The target is a helix-turn-helix protein from Nonomuraea, or possibly one domain of it. Its site is a largely hydrophobic helical surface, bordered by charged side chains and loops.

Target sequence: MTDPVRDAAACVAQALGITMAELTEIASTLSASDQPARSDGENLLLALGEIVRSEPSRYDLVDAAEAAKILGVSRSRLHLLAETKPDFPQQRYPHLAGKLWRRQDIDVFNGTWDRRVGRPPKTT

Starting binder, a nanobody: QVQLQESGGGLVQAGGSLRLSCVASGRTFSDLVSVWFRQAPGKERKFVAAIAGGTTFYAESVKGRFTISRDNAKNTVHLQMNSLKPEDTAVYYCHSVSVISLRAYWGKGTQVTVSS

Structure prediction before any mutation:
């Protein structure tokens, strides 16, 4: 008998790069502390929710369209920046479908990169 | 304390769209992890899409066609289903867990039928 909630939790964990061992350990603390009966899968979903809630910047991801909007460039220009700028943020969770970055990393890059000459200008 | 009610199912031709809604009645519960499941006739219930925090996740079979979203002010989760195929025919269930109350909730399901 399969637990479809456990399958969902496993799929999400894999997509986020969270090990099932890590998730199971957090879930065990939740099941030990509460009286309402929940399935093992529901405890895993709660553990995922707690991880995402406690580390919101780690899992606040943007795709190419949103990253381009943040940087004020086209999607084509975004991909060129990602290929050619050595300080362009690293793609996160490359096992996920599509290209994803942390919003925080894109925000930092947006505040530092030089749009015209490829090097940041010094301000006086 | 919380009850989930799905709506928006129905009959649609292949290539069409439907928007499912799952409304949570009761007091506001923040930080839900919400999941849509579906169960085709004679099959086990399977994962479709999830939303946790602001991040969304999809089964491979629905990526690019379905979009999960949440309106926390209205305690509502949506599943926008585009480019529907006969294989999407199923009862769709809303499931939510609250990291605040540590409770889990299921809706009663809504039927989606996609004719060829």
């Amino acid at each position: 008998m399969t637990d479809p909630v456990r399958d969902a939790a496993a799929c999400v964990a894999q997509a986020l790069g969270i090990t099932m061992a890590e998730l199971t350990e957090i879930a065990s603390t939740l099941s030990a502390s509460d009286q309402p009966a929940r399935s093992d899968g529901e405890n895993l979903l709660l553990a995922l929710g707690e991880i995402v809630r406690s580390e919101p910047s780690r899992y606040d991801l943007v795709d190419a369209a949103e990253a381009a909007k943040i940087l004020g460039v086209s999607r084509s220009r975004l991909h060129l920046l990602a290929e050619t700028k050595p300080d362009f943020p690293q793609q996160r969770y490359p096992h996920l479908a599509g290209k994803l970055w942390r919003r925080q990393d894109i925000d930092v890059f947006n505040g530092t990169w030089d749009r015209r000459v490829g090097r940041p200008p010094k301000t006086t | 304390q919380v009850q989930l009610q799905e709506s928006g199912g129905g009959l649609v031709q292949a290539g069409g769209s439907l928007r499912l809604s799952c409304v949570a009645s009761g007091r506001t519960f923040s930080d839900l992890v919400s999941v849509w499941f579906r169960q085709a006739p004679g099959k086990e219930r399977k994962f479709v899409a999830a939303i946790a925090g602001g991040t969304t996740f999809y089964a491979e079979s629905v990526k690019g066609r379905f979009t999960i979203s949440r309106d926390n002010a209205k305690n509502t989760v949506h599943l926008q289903m585009n480019s529907l195929k006969p294989e999407d025919t199923a009862v769709y269930y809303c499931h939510s867990v609250s990291v605040i109350s540590l409770r889990a909730y299921w809706g009663k399901g809504t039927q989606v039928t996609v004719s060829s």

Numbering runs sequentially along each chain, without an antibody scheme. All structures and effects here come from computation, not from experiment. Each round makes substitutions in the baseline, the best binder so far.

What do p.Ala52Thr, p.Gly53Asn and p.Phe57Tyr do in CDR2? Binder Ala52 and Gly53 graze target Val52, while Phe57 rests on the target's Val12, Ala15 and Leu16.

Prediction: The effect is negative, and no reliable pose emerges. Polar groups may suit this greasy surface poorly.

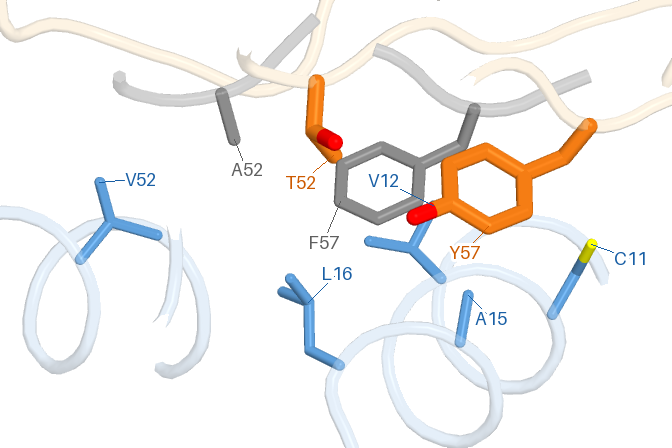
Substitutions p.Phe57Tyr and p.Ala52Thr near target Val12, Leu16 and Val52, with old side chains gray, new ones orange and target residues blue. Each close-up shows one of several predicted models, with close polar atoms joined by dashes; only those that persist from model to model count as bonds in the text.

How about p.Val97Ile and p.Val99Leu in CDR3? The first valine lies against target Leu45 and Leu46, the second against Gly49 and Arg53.

Prediction: Binding is less likely, by the model, and the pose is uncertain. There may be little room for extra carbons.

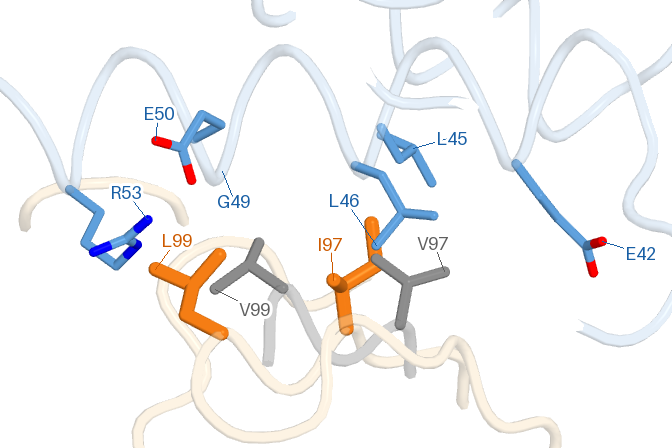
Substitutions p.Val99Leu and p.Val97Ile beside target Leu45, Leu46, Gly49 and Arg53.

What follows from p.Ala50Gly, p.Phe57Leu and p.Val99Leu? Binder Ala50 brushes target Val12, part of the patch under the phenylalanine, and Val99 meets target Gly49 and Arg53.

Prediction: A strongly negative effect follows, with no dependable pose. Trimming CDR2 while enlarging CDR3 could spoil the fit.

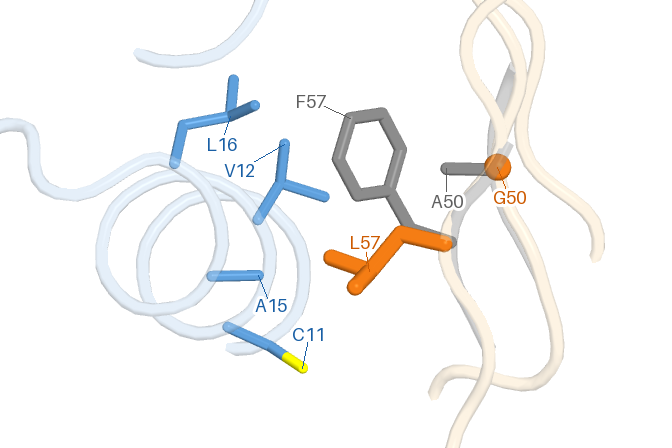
Substitutions p.Phe57Leu and p.Ala50Gly, overlaid on the baseline pose, near target Val12 and Leu16.

Suppose the round brings p.Val35Met, p.His95Asn and p.Val99Ser? On the target, the first position touches Leu45, the second Val5 and Glu42, and the third Gly49 and Arg53.

Prediction: The model finds binding far less likely and cannot place the binder confidently. Small polar replacements may sacrifice packing.

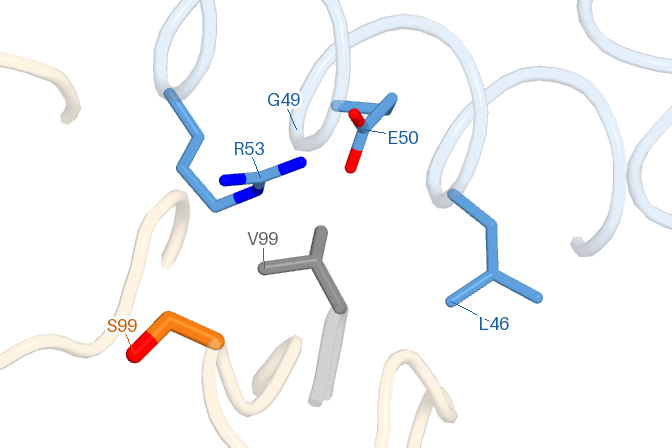
Substitution p.Val99Ser facing target Gly49, Glu50 and Arg53.

What if p.Ala52Tyr joins p.Val97Ile and p.Val99Leu? The alanine skims target Val52, and the valines follow the target helix from Leu45 to Arg53.

Prediction: The effect is strongly negative, without a settled pose. Since the CDR3 pair alone costs less, the tyrosine seems to add harm, perhaps through bulk.

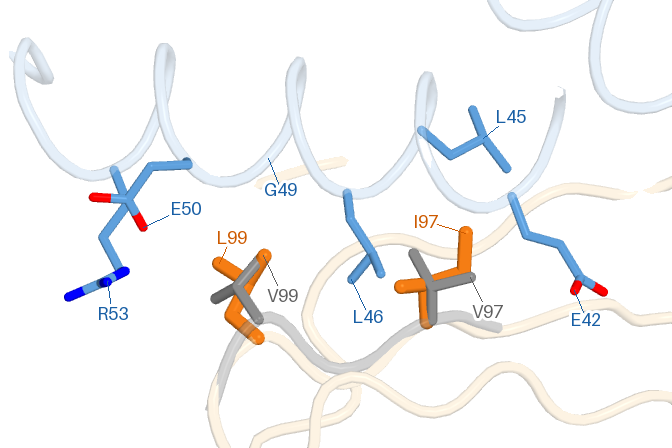
Substitutions p.Val99Leu and p.Val97Ile, overlaid on the baseline pose, along target Leu45, Gly49 and Arg53.

How do the aromatics p.Val97Phe and p.Leu102Tyr fare? Binder Val97 contacts target Leu45 and Leu46, and Leu102 makes a backbone hydrogen bond to target Arg38.

Prediction: This variant is much less likely to bind, by the model. Its placement is unclear, but the rings may be too large.

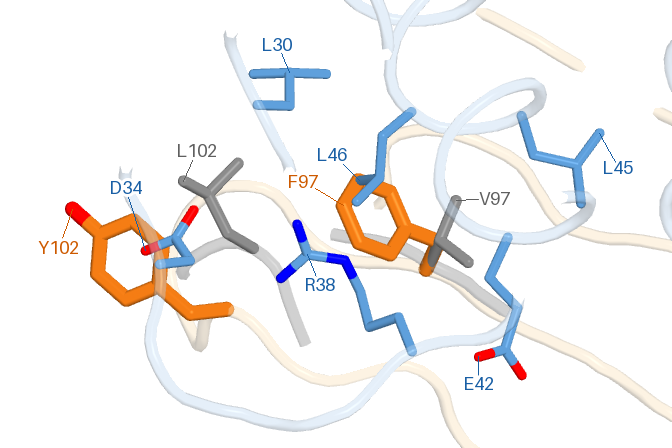
Substitutions p.Leu102Tyr and p.Val97Phe, overlaid on the baseline pose, near target Arg38, Leu45 and Leu46.

And p.Val33Tyr, p.Ala52Gly and p.Ser98Ala? The old residues touch the target only lightly: valine at Leu45 and Gly49, alanine at Val52, serine at Leu46.

Prediction: The effect is large and negative, leaving no trustworthy pose. Light contact need not mean space for a tyrosine.

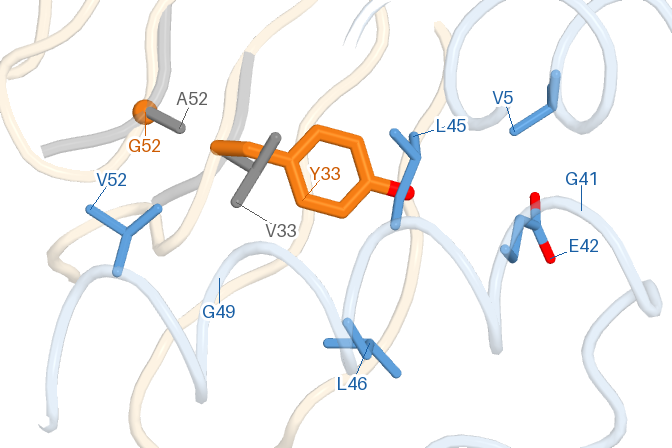
Substitutions p.Val33Tyr and p.Ala52Gly, overlaid on the baseline pose, near target Leu45, Gly49 and Val52.

What comes of p.Ala52Phe, p.Phe57Asp and p.Val99Thr? These positions face, respectively, the target's Val52, its Val12 patch, and its Gly49 and Arg53.

Prediction: By the model, binding becomes far less likely, with the pose unresolved. Burying aspartate's charge against hydrocarbon is one plausible cost.

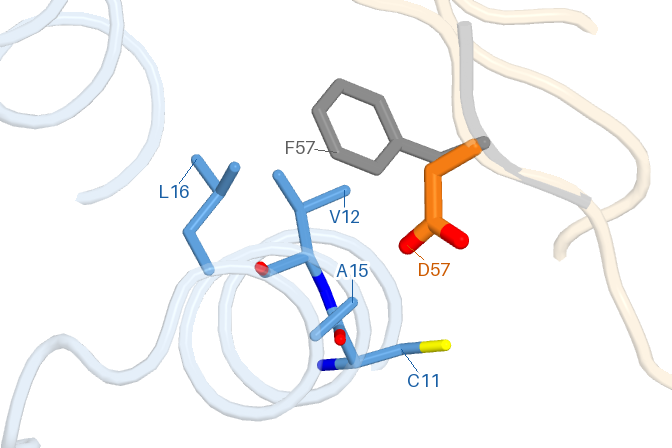
Substitution p.Phe57Asp, overlaid on the baseline pose, against target Val12, Ala15 and Leu16.

Where do p.Val35His and p.Leu102Thr lead? The valine sits on target Leu45, and the leucine has the backbone bond to target Arg38.

Prediction: They have a strongly negative effect and yield no convincing pose. Polar histidine may be a poor neighbour for the target's leucine.

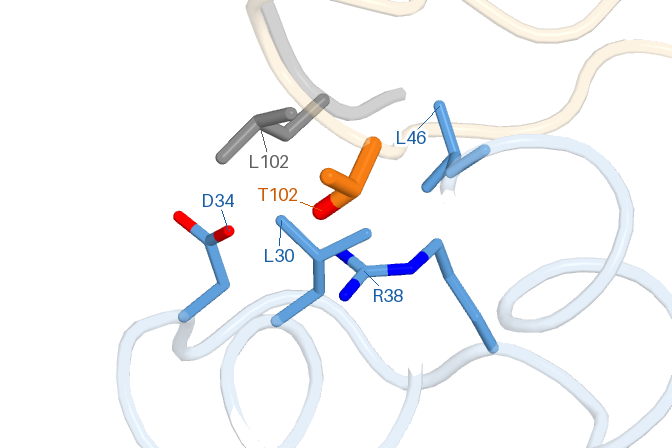
Substitution p.Leu102Thr, overlaid on the baseline pose, near target Leu30 and Arg38.

What about p.Thr55Val with p.Leu102Val? The threonine just reaches target Tyr59, while the leucine bonds to target Arg38.

Prediction: The effect is positive, and both substitutions enter the baseline. Binder Val55 settles on target Leu61, Val102 keeps the backbone bond and adds target Gln35, and Val99 gains target Glu50. Swapping threonine's hydroxyl for a methyl probably suits a leucine partner, though either substitution could be responsible.

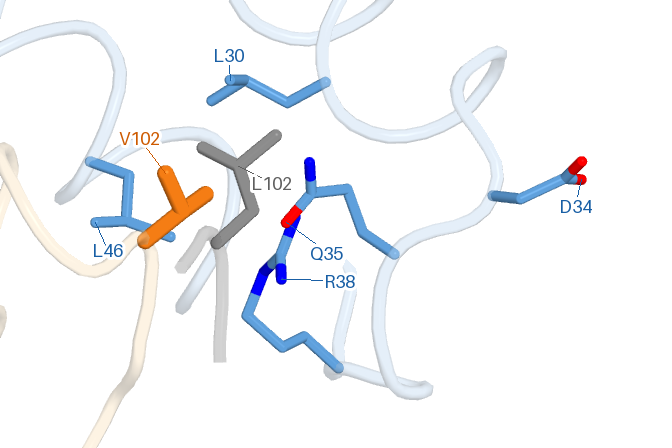
Substitution p.Leu102Val beside target Gln35 and Arg38.

What happens with p.Val55Thr and p.Phe57Leu? The valine now leans on target Leu61, and the ring covers target Val12, Ala15 and Leu16.

Prediction: The model makes this pair less likely to bind. Binder Thr55 touches target Leu16 and Leu61 and hydrogen-bonds to the backbone of Tyr59 and Leu61. However, binder Leu57 misses target Leu16, and Val99 loses target Arg53. The new bonds apparently fail to repay the lost packing.

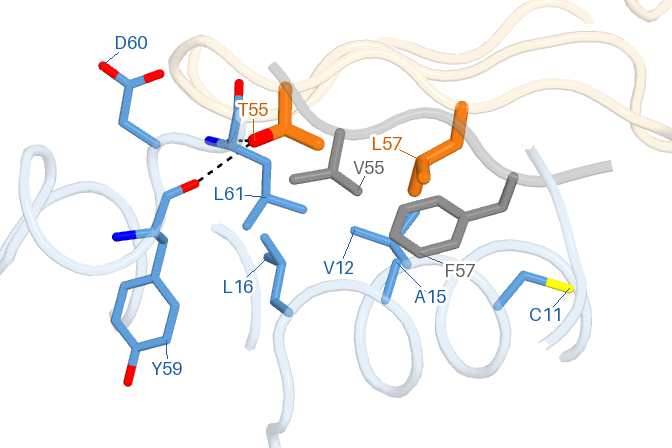
Substitutions p.Phe57Leu and p.Val55Thr near target Leu16, Tyr59 and Leu61.

How does the baseline respond to p.Gly53Tyr, p.Val55Ile and p.Val97Leu? The glycine skirts target Val52, Tyr59 and Asp60; the first valine meets target Leu61, the second Leu45 and Leu46.

Prediction: The effect is strongly negative, and the pose is in doubt. All three residues grow, so crowding is possible.

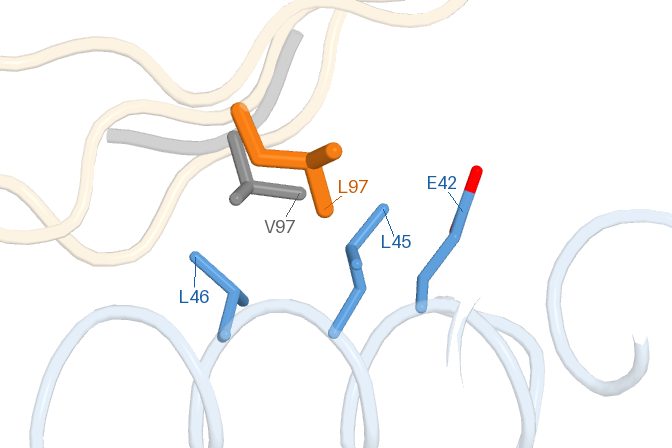
Substitution p.Val97Leu beside target Glu42, Leu45 and Leu46.

What if p.Arg103Glu accompanies p.Val97Ile and p.Val99Leu? The arginine rests on target Pro36, and the valines span target Leu45, Leu46, Gly49, Glu50 and Arg53.

Prediction: Modelled binding is much less likely, with no firm pose. Reversing a charge near an acidic target may compound the cost of the larger side chains.

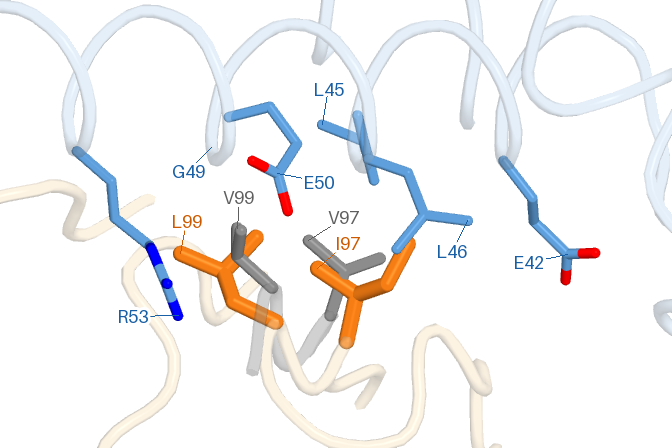
Substitutions p.Val99Leu and p.Val97Ile along target Leu45, Gly49 and Glu50.

What do p.Gly53Leu and p.Gly54Val change? The first glycine hardly touches target Val52, Tyr59 and Asp60, and the second grazes Leu61.

Prediction: The effect is about neutral, so the baseline stays. Binder Leu53 reaches target Val52, and Val54 covers target Leu61 and Val62. The contacts do not explain why no gain follows.

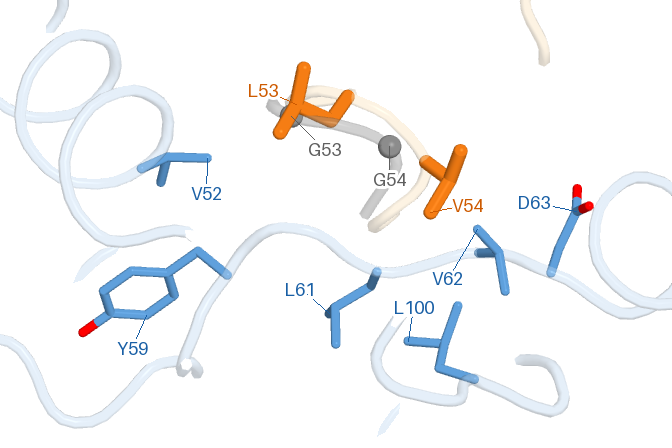
Substitutions p.Gly54Val and p.Gly53Leu near target Val52, Leu61 and Val62.

And p.Leu32Phe with p.Phe57Ile? The leucine contacts target Arg53, and the phenylalanine target Val12, Ala15 and Leu16.

Prediction: Binding is about as likely as before, by the model, and neither is kept. Binder Phe32 finds no lasting contact, and Ile57 gives up target Leu16. Binder Val55 picks that leucine up, which may compensate.

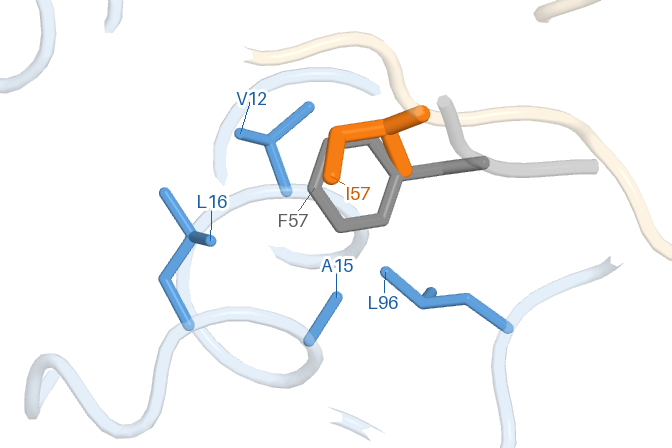
Substitution p.Phe57Ile against target Val12, Ala15 and Leu16.

How do p.Val55Thr and p.Val99Leu act together? The first valine touches target Leu61, the second Gly49, Glu50 and Arg53.

Prediction: Their effect is strongly negative. Binder Leu99 adds target Leu46 to the valine's contacts, but Thr55 leaves target Leu61 and merely brushes Tyr59. The longer leucine might shift the binder at the expense of CDR2.

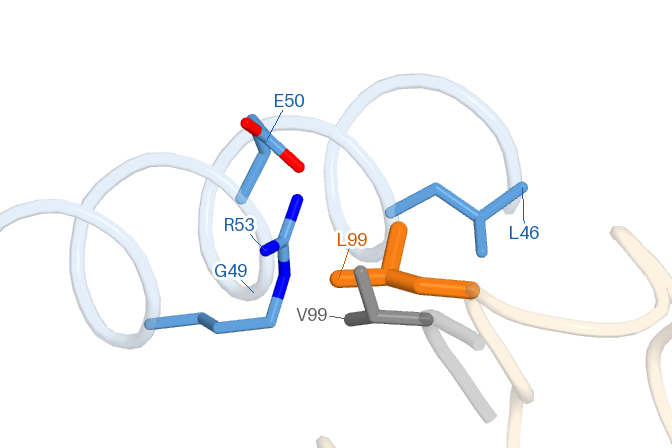
Substitution p.Val99Leu facing target Leu46, Gly49, Glu50 and Arg53.

What results from p.Ala52Val, p.Gly54Val and p.Ala104Ser? Binder Ala52 and Gly54 skim target Val52 and Leu61, respectively, and Ala104 lies against target Glu42.

Prediction: The design is more likely to bind, by the model, and all three join the baseline. Binder Val52 nestles against target Val52, and binder Val54 against target Leu61 and Val62. Binder Ser104 adds a hydrogen bond to target Glu42, although Val35 loses target Leu45. Fuller hydrophobic packing and a hydroxyl for the carboxylate may both contribute.

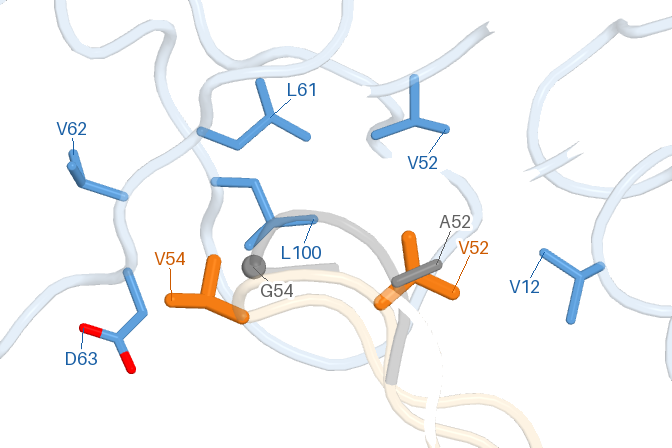
Substitutions p.Gly54Val and p.Ala52Val near target Val52, Leu61 and Val62.

What of p.Val54Gly, p.Phe57Tyr and p.Arg103Lys? On the target, the valine covers Leu61 and Val62, the ring meets Val12, Ala15, Leu16 and Leu96, and the arginine grazes Gln35 and Leu46.

Prediction: A large negative effect results. Binder Gly54 has no stable contact, Tyr57 keeps only target Val12 and Ala15, and Lys103 brushes target Leu46. Binder Val55 loses target Leu100, while Val35 regains target Leu45. Eroded hydrophobic packing across CDR2 is the likely cause.

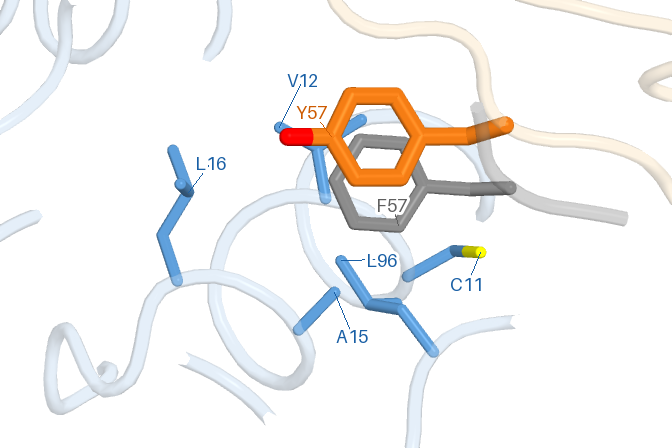
Substitution p.Phe57Tyr near target Val12, Ala15, Leu16 and Leu96.

The best design carries p.Ala52Val, p.Gly54Val, p.Thr55Val, p.Leu102Val and p.Ala104Ser. By the model, it is far more likely to bind than the starting nanobody, and its interface is predicted with confidence.

Final sequence: QVQLQESGGGLVQAGGSLRLSCVASGRTFSDLVSVWFRQAPGKERKFVAAIVGVVTFYAESVKGRFTISRDNAKNTVHLQMNSLKPEDTAVYYCHSVSVISVRSYWGKGTQVTVSS

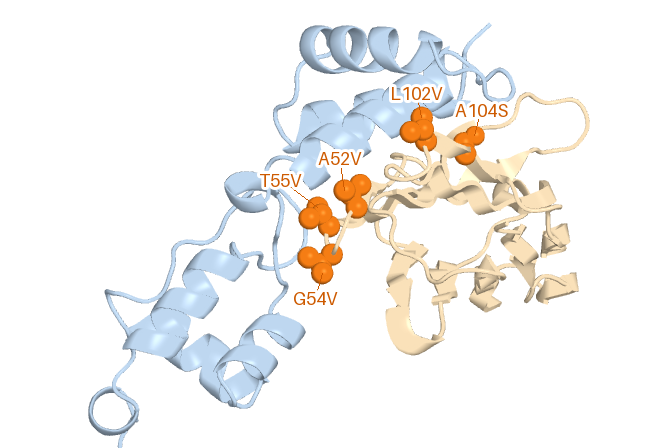
The whole final complex, with the target pale blue, the binder pale orange and side chains that differ from the start as orange spheres.

So what does this target want? The predictions favor a hydrophobic CDR2, with compact valines at 52, 54 and 55 against target Val52, Leu61, Val62 and Leu100, and Phe57 over target Val12, Ala15, Leu16 and Leu96. The binder's framework aromatics Phe37, Phe47 and Trp106, never varied, cover the target helix from Pro4 to Cys11.

In CDR3, they favor valines at 97 and 99 along target Leu45 to Glu50, and another at 102 that preserves the backbone bond to target Arg38. Target Glu42 is served by hydrogen-bond donors, binder Ser104 and Trp106, with His95 alongside.

They disfavor larger side chains at binder positions 97 and 99, polar ones at 57 and 99, and aromatics at 52. Because substitutions come in groups, most of these preferences are inferred from patterns across rounds.